Mutations in a minibinder for a ParB/Sulfiredoxin domain-containing protein

The target is a ParB/Sulfiredoxin domain-containing protein from a viral metagenome, possibly a single domain of it.

Target sequence: MNESIDSIQTSIALGLFNTKQQAINAHKKAKRVLFPLEYSNNFLDNFRSVRLSSVPYPTKDRQRGQADLDSVEFHRRKLRETGTTEPIWIAQKGNLHILLDGAHRLAAAARENIKQLPAYIVTVKV

Starting binder sequence: MSEEEELIELFKNVSKIIVKEFEKGDLEEMLKELSEKFGFKIRERSVQGGNTYVALSNPEYDAEIYLSPSKKMLYVRLFKGDKEFEAWILQ

Modelled complex:
Amino acid sequence: MNESIDSIQTSIALGLFNTKQQAINAHKKAKRVLFPLEYSNNFLDNFRSVRLSSVPYPTKDRQRGQADLDSVEFHRRKLRETGTTEPIWIAQKGNLHILLDGAHRLAAAARENIKQLPAYIVTVKV
Amino acid sequence: MSEEEELIELFKNVSKIIVKEFEKGDLEEMLKELSEKFGFKIRERSVQGGNTYVALSNPEYDAEIYLSPSKKMLYVRLFKGDKEFEAWILQ
Repeated sequence: MNESIDSIQTSIALGLFNTKQQAINAHKKAKRVLFPLEYSNNFLDNFRSVRLSSVPYPTKDRQRGQADLDSVEFHRRKLRETGTTEPIWIAQKGNLHILLDGAHRLAAAARENIKQLPAYIVTVKV
Repeated sequence: MSEEEELIELFKNVSKIIVKEFEKGDLEEMLKELSEKFGFKIRERSVQGGNTYVALSNPEYDAEIYLSPSKKMLYVRLFKGDKEFEAWILQ
């Protein structure tokens, strides 16, 4: 299983696992699926509101917004050229799906009207 | 404990409340618990791009919550200075 240091760190920061080793073990057991993006338009609108909002924020928010835009455009080009992306990482806890890694890939997919993306699903015990 | 470790620990506890109340669709209880348990006060509450937006702060940290109109998507961010933790949660 390819490691996803960002995904493991995010899952720990969210408190989904009690120990780092539990998070690592869960990531090793992750299943690769084609994840449907039926909510991708809502994600793009939410992502745009969060990252490109006109609401005043600390001085870093504008720089974050431009970097997010650049990353989304990079992934849009990759999708146009190849039809896919590196798998995103999603924790599944009961009915919840929690994005661990791949926000820019999701935003890019929504802009390219892609119906599904490869994803690794990390199961969180309920 | 370092400042980053304190922020991670806070994010874990905030996330537990957010996940619980998001599953119920109960933003008001979510905000009440964040206030009671961590001292967060609402700095702004508005509609941003169709989403409900809430900015919160306590003496040490800032937080942001976006909730989609369908209540099927939530974004949370907890930050101080250059350090932040964030999550997108879908149901």

All structures and binding outcomes here are predictions drawn from modeled interfaces, not measurements.

Trial 1. The starting binder receives Ile8→Lys, Met73→Asp, Trp88→Met and Leu90→Phe. Ile8 touches target Ala13, and Met73 touches target Asn46. On the binder's last strand, Trp88 lies against target Phe47, Arg51, Leu99 and Ala103, and Leu90 against His97; their backbones hydrogen-bond to Leu99 and His97, respectively. Predicted affinity after these mutations is improved, and the variant becomes the working design. The binder shifts but keeps both backbone bonds. Met88 meets target Leu44, Phe47 and Leu99, while Phe90 adds Ser40 and Leu106. Lys8 stays on target Ala13, and binder Asp73, Tyr66 and Tyr75 settle against target Phe43. Flexible methionine and a larger ring may fit this hydrophobic surface better, though no mutation can be credited alone.

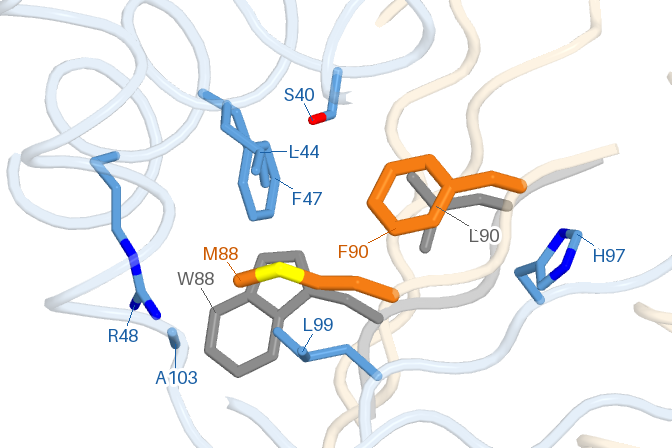
Trp88→Met and Leu90→Phe near target Leu44, Phe47, His97 and Leu99, with old side chains gray, new ones orange and target residues blue. Here and below, any dashes link polar atoms that lie close in one sampled model; some don't hold up in repeat predictions, and the text doesn't count them.

Trial 2. The mutations are Lys12→Trp, Gln48→Trp, Arg77→Tyr and Gly81→Trp. In the binder's first helix, Lys12 contacts target Ala13 and Gly15. Gln48 touches target Val50, Arg77 lies near the like charges of target Arg51 and Arg64, and Gly81 has no stable partner. The set is likely to be highly detrimental to binding relative to the working design, and is dropped. The complex cannot be modeled with confidence. So much aromatic bulk may be hard to accommodate, but no contacts are available to test this.

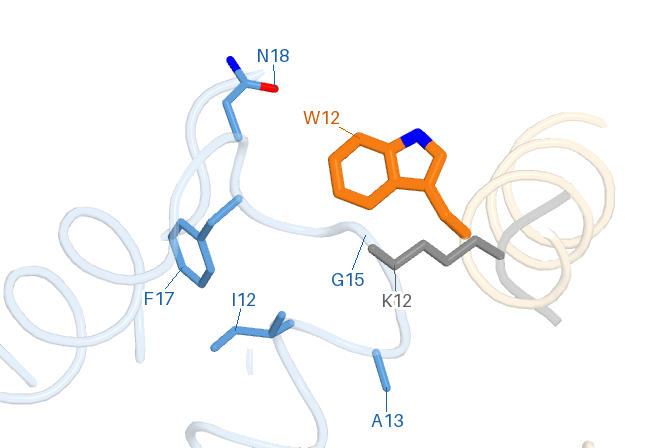
Lys12→Trp beside target Ile12, Ala13 and Gly15.

Trial 3. This trial combines Lys12→Arg, Glu64→Asp, Tyr75→Gly and Phe90→Leu. Lys12 rests on target Ala13 and Gly15, Glu64 grazes Ser54, Tyr75 covers Phe43 and Phe47, and Phe90 meets Ser40, His97 and Leu106. The computed verdict is greatly reduced binding, so none is kept. In a shifted pose, Arg12 retains only target Gly15, Asp64 has no steady partner, Gly75 scarcely reaches the phenylalanines, and Leu90 keeps just its backbone bond. Removing both rings probably leaves hydrophobic target surface uncovered.

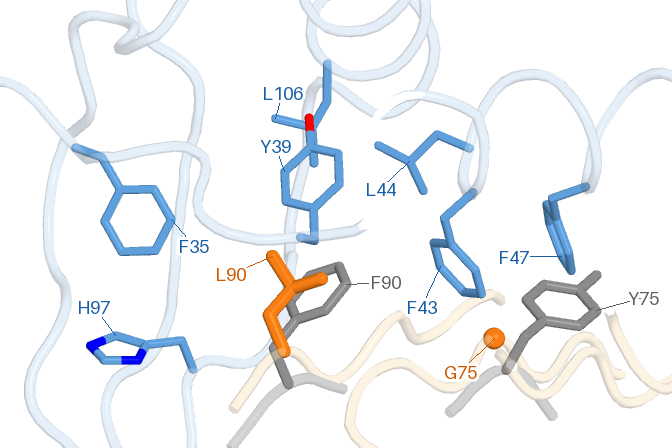
Phe90→Leu and Tyr75→Gly near target Phe43, Phe47, His97 and Leu106.

Trial 4. The binder receives Gly49→Lys, Tyr66→Phe, Arg77→Thr and Gln91→Ala. The Gly49 backbone hydrogen-bonds to target Asn46, and Tyr66 contacts target Phe43, Phe47 and Val50. Arg77 sits near target Arg51 and Arg64, while Gln91 brushes Tyr39, Asn95 and Leu96. The predicted outcome for binding is a steep decline, and the working design stands. The binder moves, placing Phe66 on target Tyr57, while Lys49 and Thr77 lack stable contacts and Ala91 remains marginal. Any relief of charge repulsion appears outweighed by the disturbed fit around target Phe43 and Asn46.

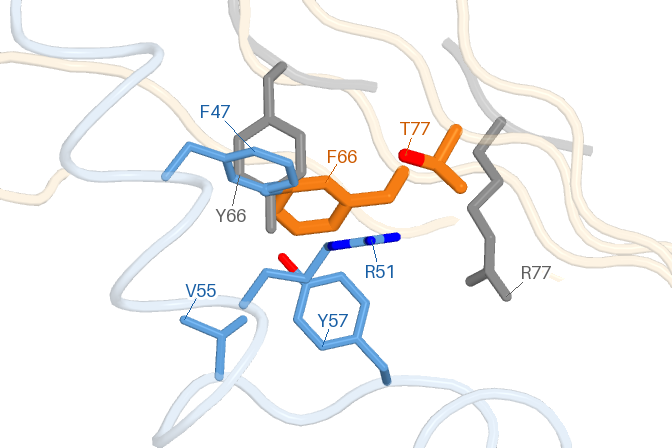
Tyr66→Phe and Arg77→Thr near target Phe47, Arg51 and Tyr57, with the old binder laid onto the new pose.

Trial 5. Tyr66→His is paired with Leu74→Phe. Tyr66 lies on target Phe43, Phe47 and Val50, whereas Leu74 only skims Phe43. Modeled affinity after these mutations is sharply reduced, and both are discarded. The pose changes, His66 holds only target Val50, and Phe74 makes no lasting contact. The smaller, more polar histidine may suit the target's phenylalanines poorly, or Phe74 may disturb the binder's own packing.

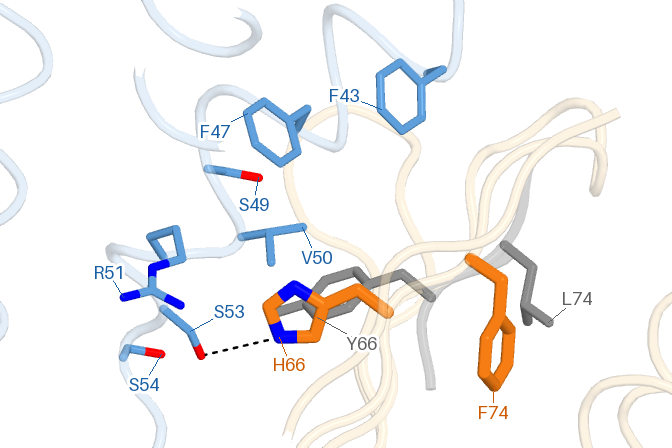
Tyr66→His and Leu74→Phe near target Phe43, Phe47 and Val50.

Trial 6. The mutations are Glu84→Asp and Phe90→His. Glu84 forms a salt bridge with target Arg64, and Phe90 sits against target Ser40, His97 and Leu106. The pair is likely to be detrimental to binding, and is not retained. Asp84 preserves the salt bridge. His90 keeps its backbone bond but turns to target Glu38 and Tyr39, away from Leu106. That lost hydrophobic contact is the more plausible cause.

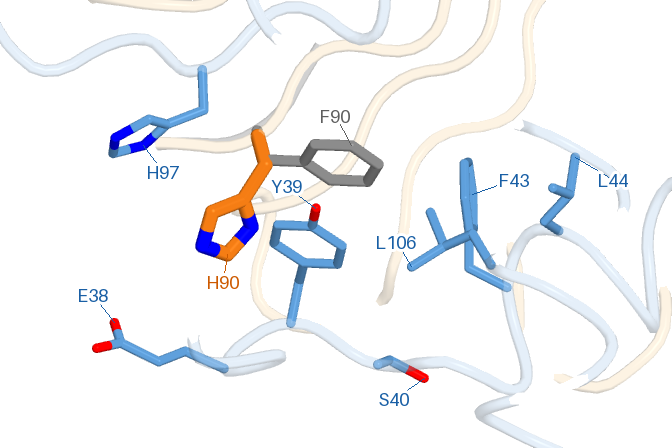
Phe90→His among target Glu38, Tyr39, His97 and Leu106.

Trial 7. Lys12→Tyr accompanies Phe90→Leu. Lys12 touches target Ala13 and Gly15, and Phe90 spans target Ser40, His97 and Leu106. The predicted verdict is much weaker binding, leaving the working design in place. Tyr12 contacts only target Gly15, and binder Lys8 and Phe85 lose Ala13. Leu90 stays on target His97 but misses Ser40 and Leu106. Leucine may be too small here, although, as in trial 3, its effect cannot be separated from the change at position 12.

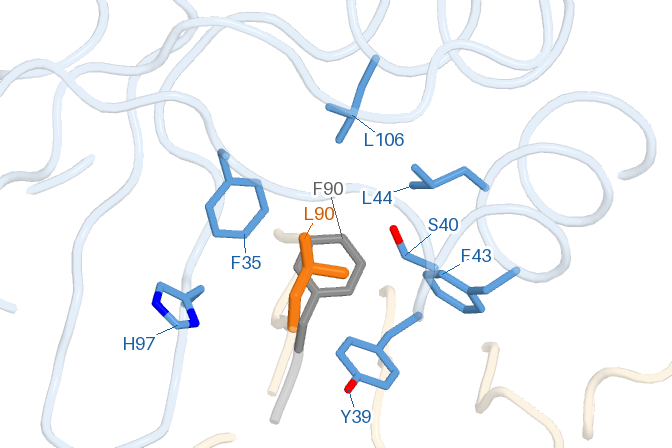
Phe90→Leu near target Ser40, His97 and Leu106.

Trial 8. This variant carries Phe11→Leu, Asp73→Val, Glu86→Ser and Gln91→Lys. Phe11 rests on target Leu14, Asp73 on Phe43, and Glu86 forms a salt bridge with Arg51. Gln91 lightly touches target Tyr39, Asn95 and Leu96. The expected outcome for binding is a decline, and the variant is set aside. Val73 meets target Glu38 and Phe43, and Lys91 meets Leu96. However, Leu11 merely grazes target Ala13 and Ser86 has no partner, so the lost ring contact and salt bridge probably outweigh the gains.

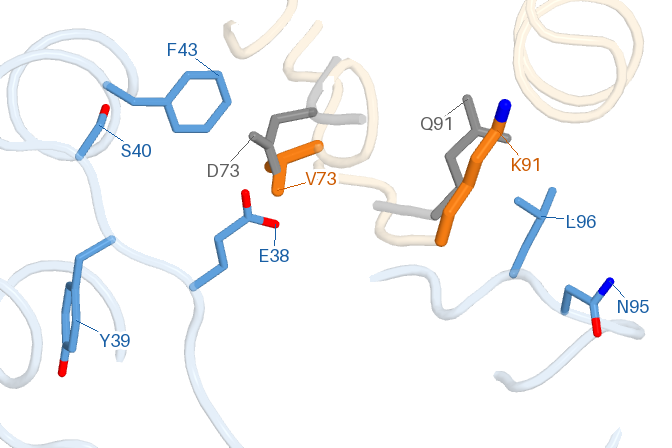
Asp73→Val and Gln91→Lys near target Glu38, Phe43 and Leu96.

Trial 9. The binder receives Lys12→Ile and Ile89→Leu. Lys12 contacts target Ala13 and Gly15, and Ile89, on the last strand, contacts target Leu96 and Ile98. Computed affinity after these mutations is greatly reduced, and neither is carried forward. Ile12 keeps only target Gly15, Leu89 retains both partners, and binder Asp82 loses its salt bridge to target Lys60. These modest differences do not readily explain so large a drop.

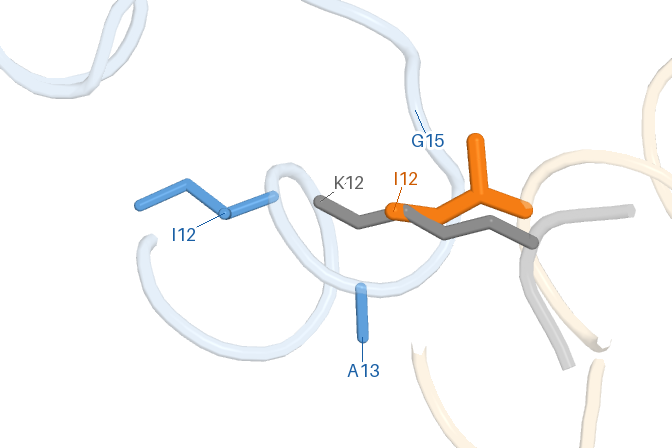
Lys12→Ile beside target Ile12, Ala13 and Gly15.

Trial 10. Gly49→Asn and Gly81→Asp alter binder loops. Gly49 bonds through its backbone to target Asn46, while Gly81 has no regular target contact. The pair is likely to be about neutral for binding, so the working design stays. Asn49 lies against target Asn46 and hydrogen-bonds to it, and Asp81 remains unengaged. One polar contact apparently substitutes for another.

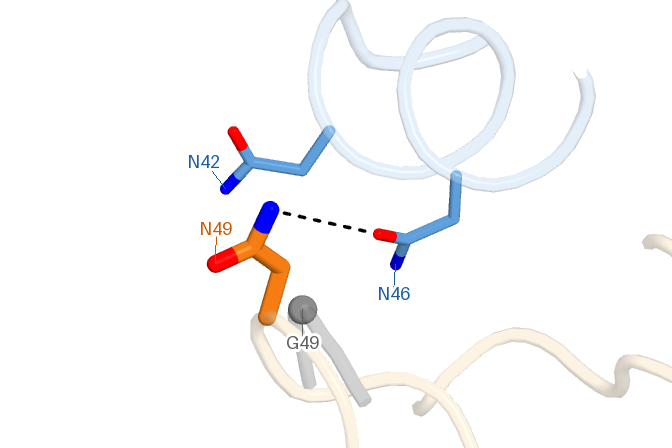
Gly49→Asn near target Asn42 and Asn46.

Trial 11. The mutations are Tyr66→Phe and Phe90→Pro. Tyr66 covers target Phe43, Phe47 and Val50. Phe90 contacts target Ser40, His97 and Leu106, with a backbone bond to His97. The modeled verdict is severely reduced binding, and both are rejected. No reliable pose emerges. Proline lacks an amide hydrogen and fits strands poorly, so it probably disrupts pairing with the target's strand as well as removing the ring.

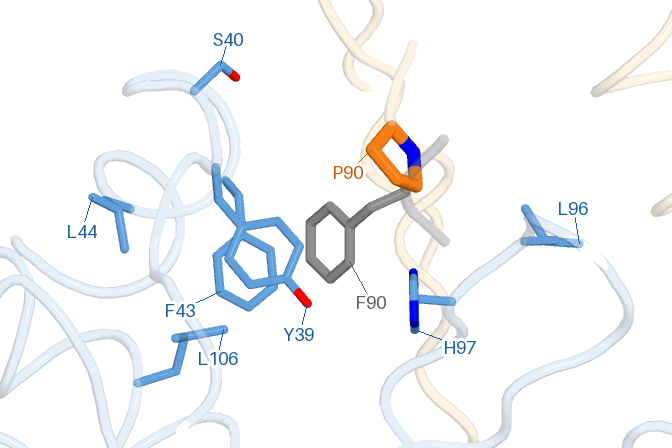
Phe90→Pro near target Ser40, His97 and Leu106.

Trial 12. Val19→Met is combined with Leu74→Ile. Val19, in the first helix, only just reaches target Leu96, and Leu74 skims target Phe43. The predicted outcome for binding is an improvement, and this variant becomes the working design. Met19 extends to target Leu16, Leu96 and Ile98, while Ile74 remains marginal. Binder Gln91 gains target Leu96, although Gly49 loses its bond to Asn46 and Lys12 leaves Ala13. The longer nonpolar side chain at 19 plausibly fills a hydrophobic patch, but it is not tested alone.

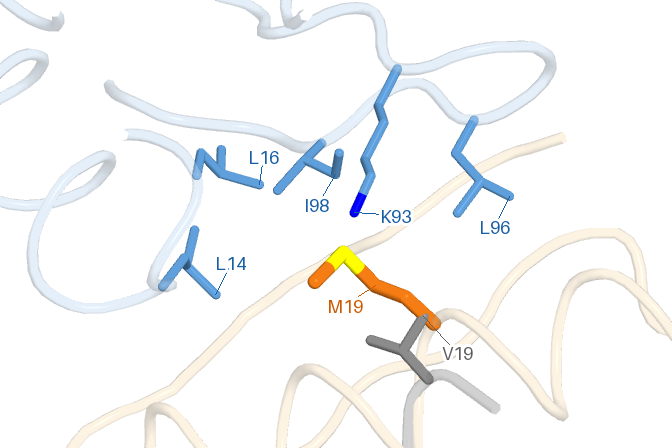
Val19→Met among target Leu16, Leu96 and Ile98.

Trial 13. The binder receives Phe11→Ala, Met19→Glu, Phe22→Tyr and Glu86→Asn. Phe11 contacts target Leu14, Met19 the patch of Leu16, Leu96 and Ile98, Phe22 Leu96, and Glu86 now Phe47. Expected affinity after these mutations is far lower, and the set is dropped. In a displaced pose, Glu19 forms a salt bridge with target Lys93 and Tyr22 keeps Leu96, but Ala11 and Asn86 only graze Ala13 and Thr10, respectively. New charge pairing seems a poor substitute for hydrophobic packing.

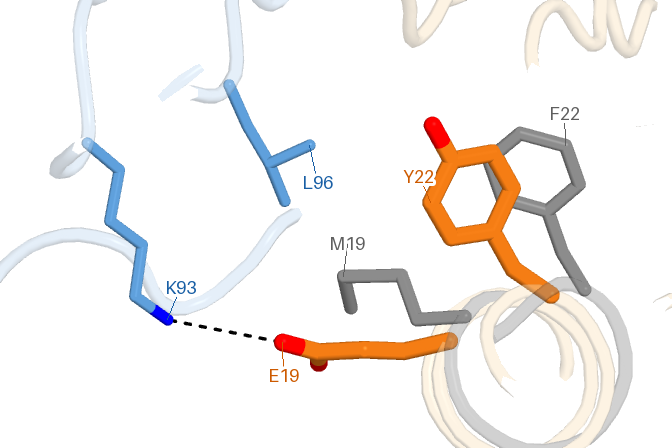
Met19→Glu and Phe22→Tyr near target Lys93 and Leu96, with the old binder laid onto the new pose.

Trial 14. Asp73→Asn is paired with Asp82→Ala. Asp73 lies against target Tyr39 and Phe43, and Asp82 brushes target Lys60. The pair is likely to be roughly neutral for binding, and is not adopted. Asn73 keeps target Phe43, Ala82 has no partner, and binder Tyr75 loses Phe43. Neither negative charge appears essential.

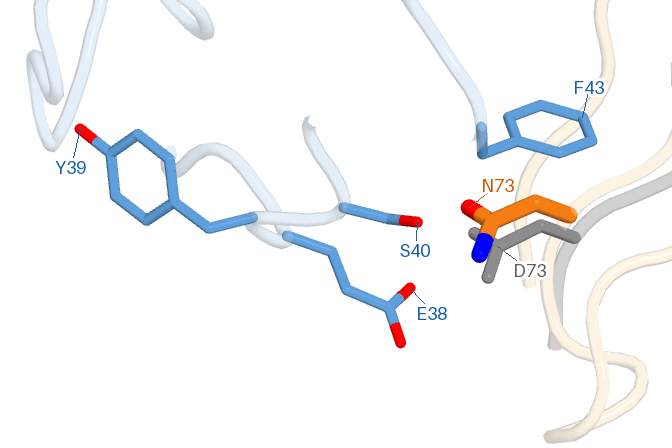
Asp73→Asn near target Tyr39 and Phe43.

Trial 15. The mutations are Tyr66→Phe and Asp73→Ala. Tyr66 now touches target Phe43 and Asn46, and Asp73 touches target Tyr39 and Phe43. The computed verdict is essentially unchanged binding, so the working design remains. Both new residues contact target Phe43, and Phe66 also reaches Val50. The hydroxyl at 66 seems dispensable, suggesting that the accompanying mutations drive the losses in trials 4 and 11.

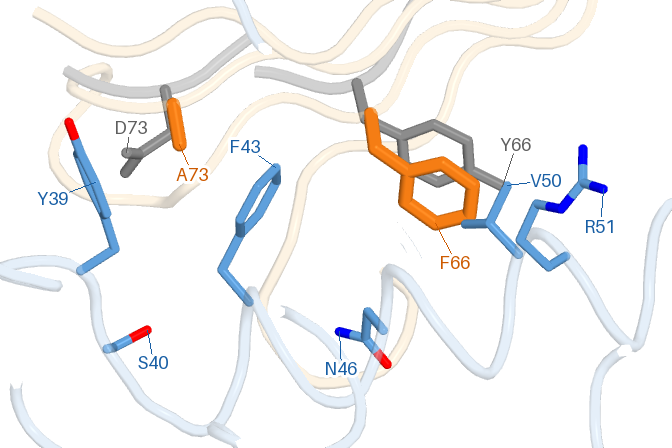
Tyr66→Phe and Asp73→Ala near target Phe43, Asn46 and Val50.

Trial 16. This trial combines Lys12→Glu, Glu64→Asn, Glu84→Phe and Ile89→Thr. Lys12 touches target Gly15, and Ile89 lies on target Leu96 and Ile98. Glu64 and Glu84 now form salt bridges with target Arg51 and Arg48, respectively. The predicted outcome for binding is a large decline, and none is kept. The binder cannot be placed with confidence. Removing the acids that face these arginines and making position 89 more polar could both contribute.

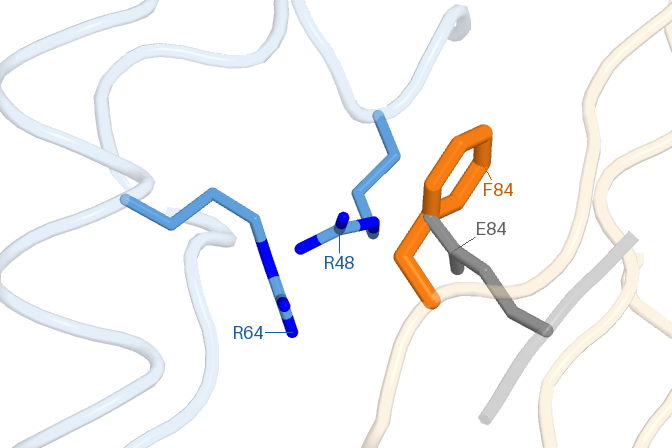
Glu84→Phe near target Arg48 and Arg64, with the variant laid onto the earlier design's pose.

Trial 17. The binder receives Lys8→Val, Met19→Lys, Met88→Trp and Phe90→Ile. Lys8 contacts target Ala13, and Met19 contacts Leu16, Leu96 and Ile98. Met88 lies on target Phe43, Leu44 and Phe47, and Phe90 on Leu44, His97 and Leu106; both also make backbone bonds to the target's strand. Modeled affinity after these mutations is greatly reduced, and the variant is discarded. Its pose is too uncertain to assign contacts. A charge in the hydrophobic patch, renewed bulk at 88 and loss of the ring at 90 are all possible causes.

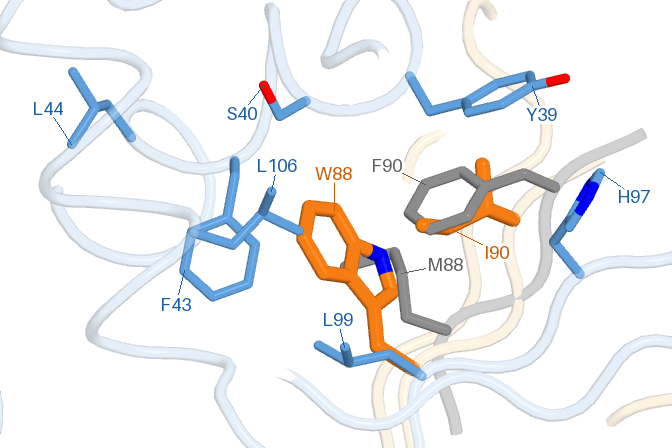
Met88→Trp and Phe90→Ile near target Phe43, Leu44, His97 and Leu106.

The best design is that of trial 12, carrying Ile8→Lys, Val19→Met, Met73→Asp, Leu74→Ile, Trp88→Met and Leu90→Phe. It is predicted to bind far better than the starting binder, with a confidently modeled interface.

Final binder sequence: MSEEEELKELFKNVSKIIMKEFEKGDLEEMLKELSEKFGFKIRERSVQGGNTYVALSNPEYDAEIYLSPSKKDIYVRLFKGDKEFEAMIFQ

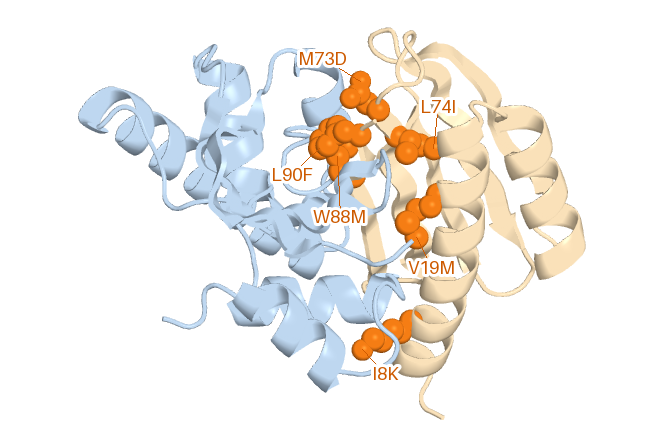
The final complex, with the target pale blue, the binder pale orange and side chains that differ from the start as orange spheres.

The predictions favor a binder strand whose backbone at positions 88 and 90 pairs with target Leu99 and His97, flanked by hydrophobic side chains. They favor methionine at 88 against target Phe43, Leu44 and Phe47, isoleucine at 89 against Leu96 and Ile98, and phenylalanine at 90 reaching Leu106. On the binder's helix, a long nonpolar residue at 19 suits target Leu16, Leu96 and Ile98, supported by Phe22 on Leu96 and Phe11 on Leu14. Tyrosine or phenylalanine at 66 and tyrosine at 75 cover target Phe43, while acids at 64 and 84 complement target Arg51 and Arg48. Binder positions 49, 73, 81 and 82 tolerate some substitutions.

The predictions disfavor proline or smaller residues at binder position 90, charge at 19, and loss of the rings at 11 and 75. Every variant replacing binder Lys12 also fares much worse, although its contacts do not explain why. Because mutations always come in groups, each single-position preference remains an inference.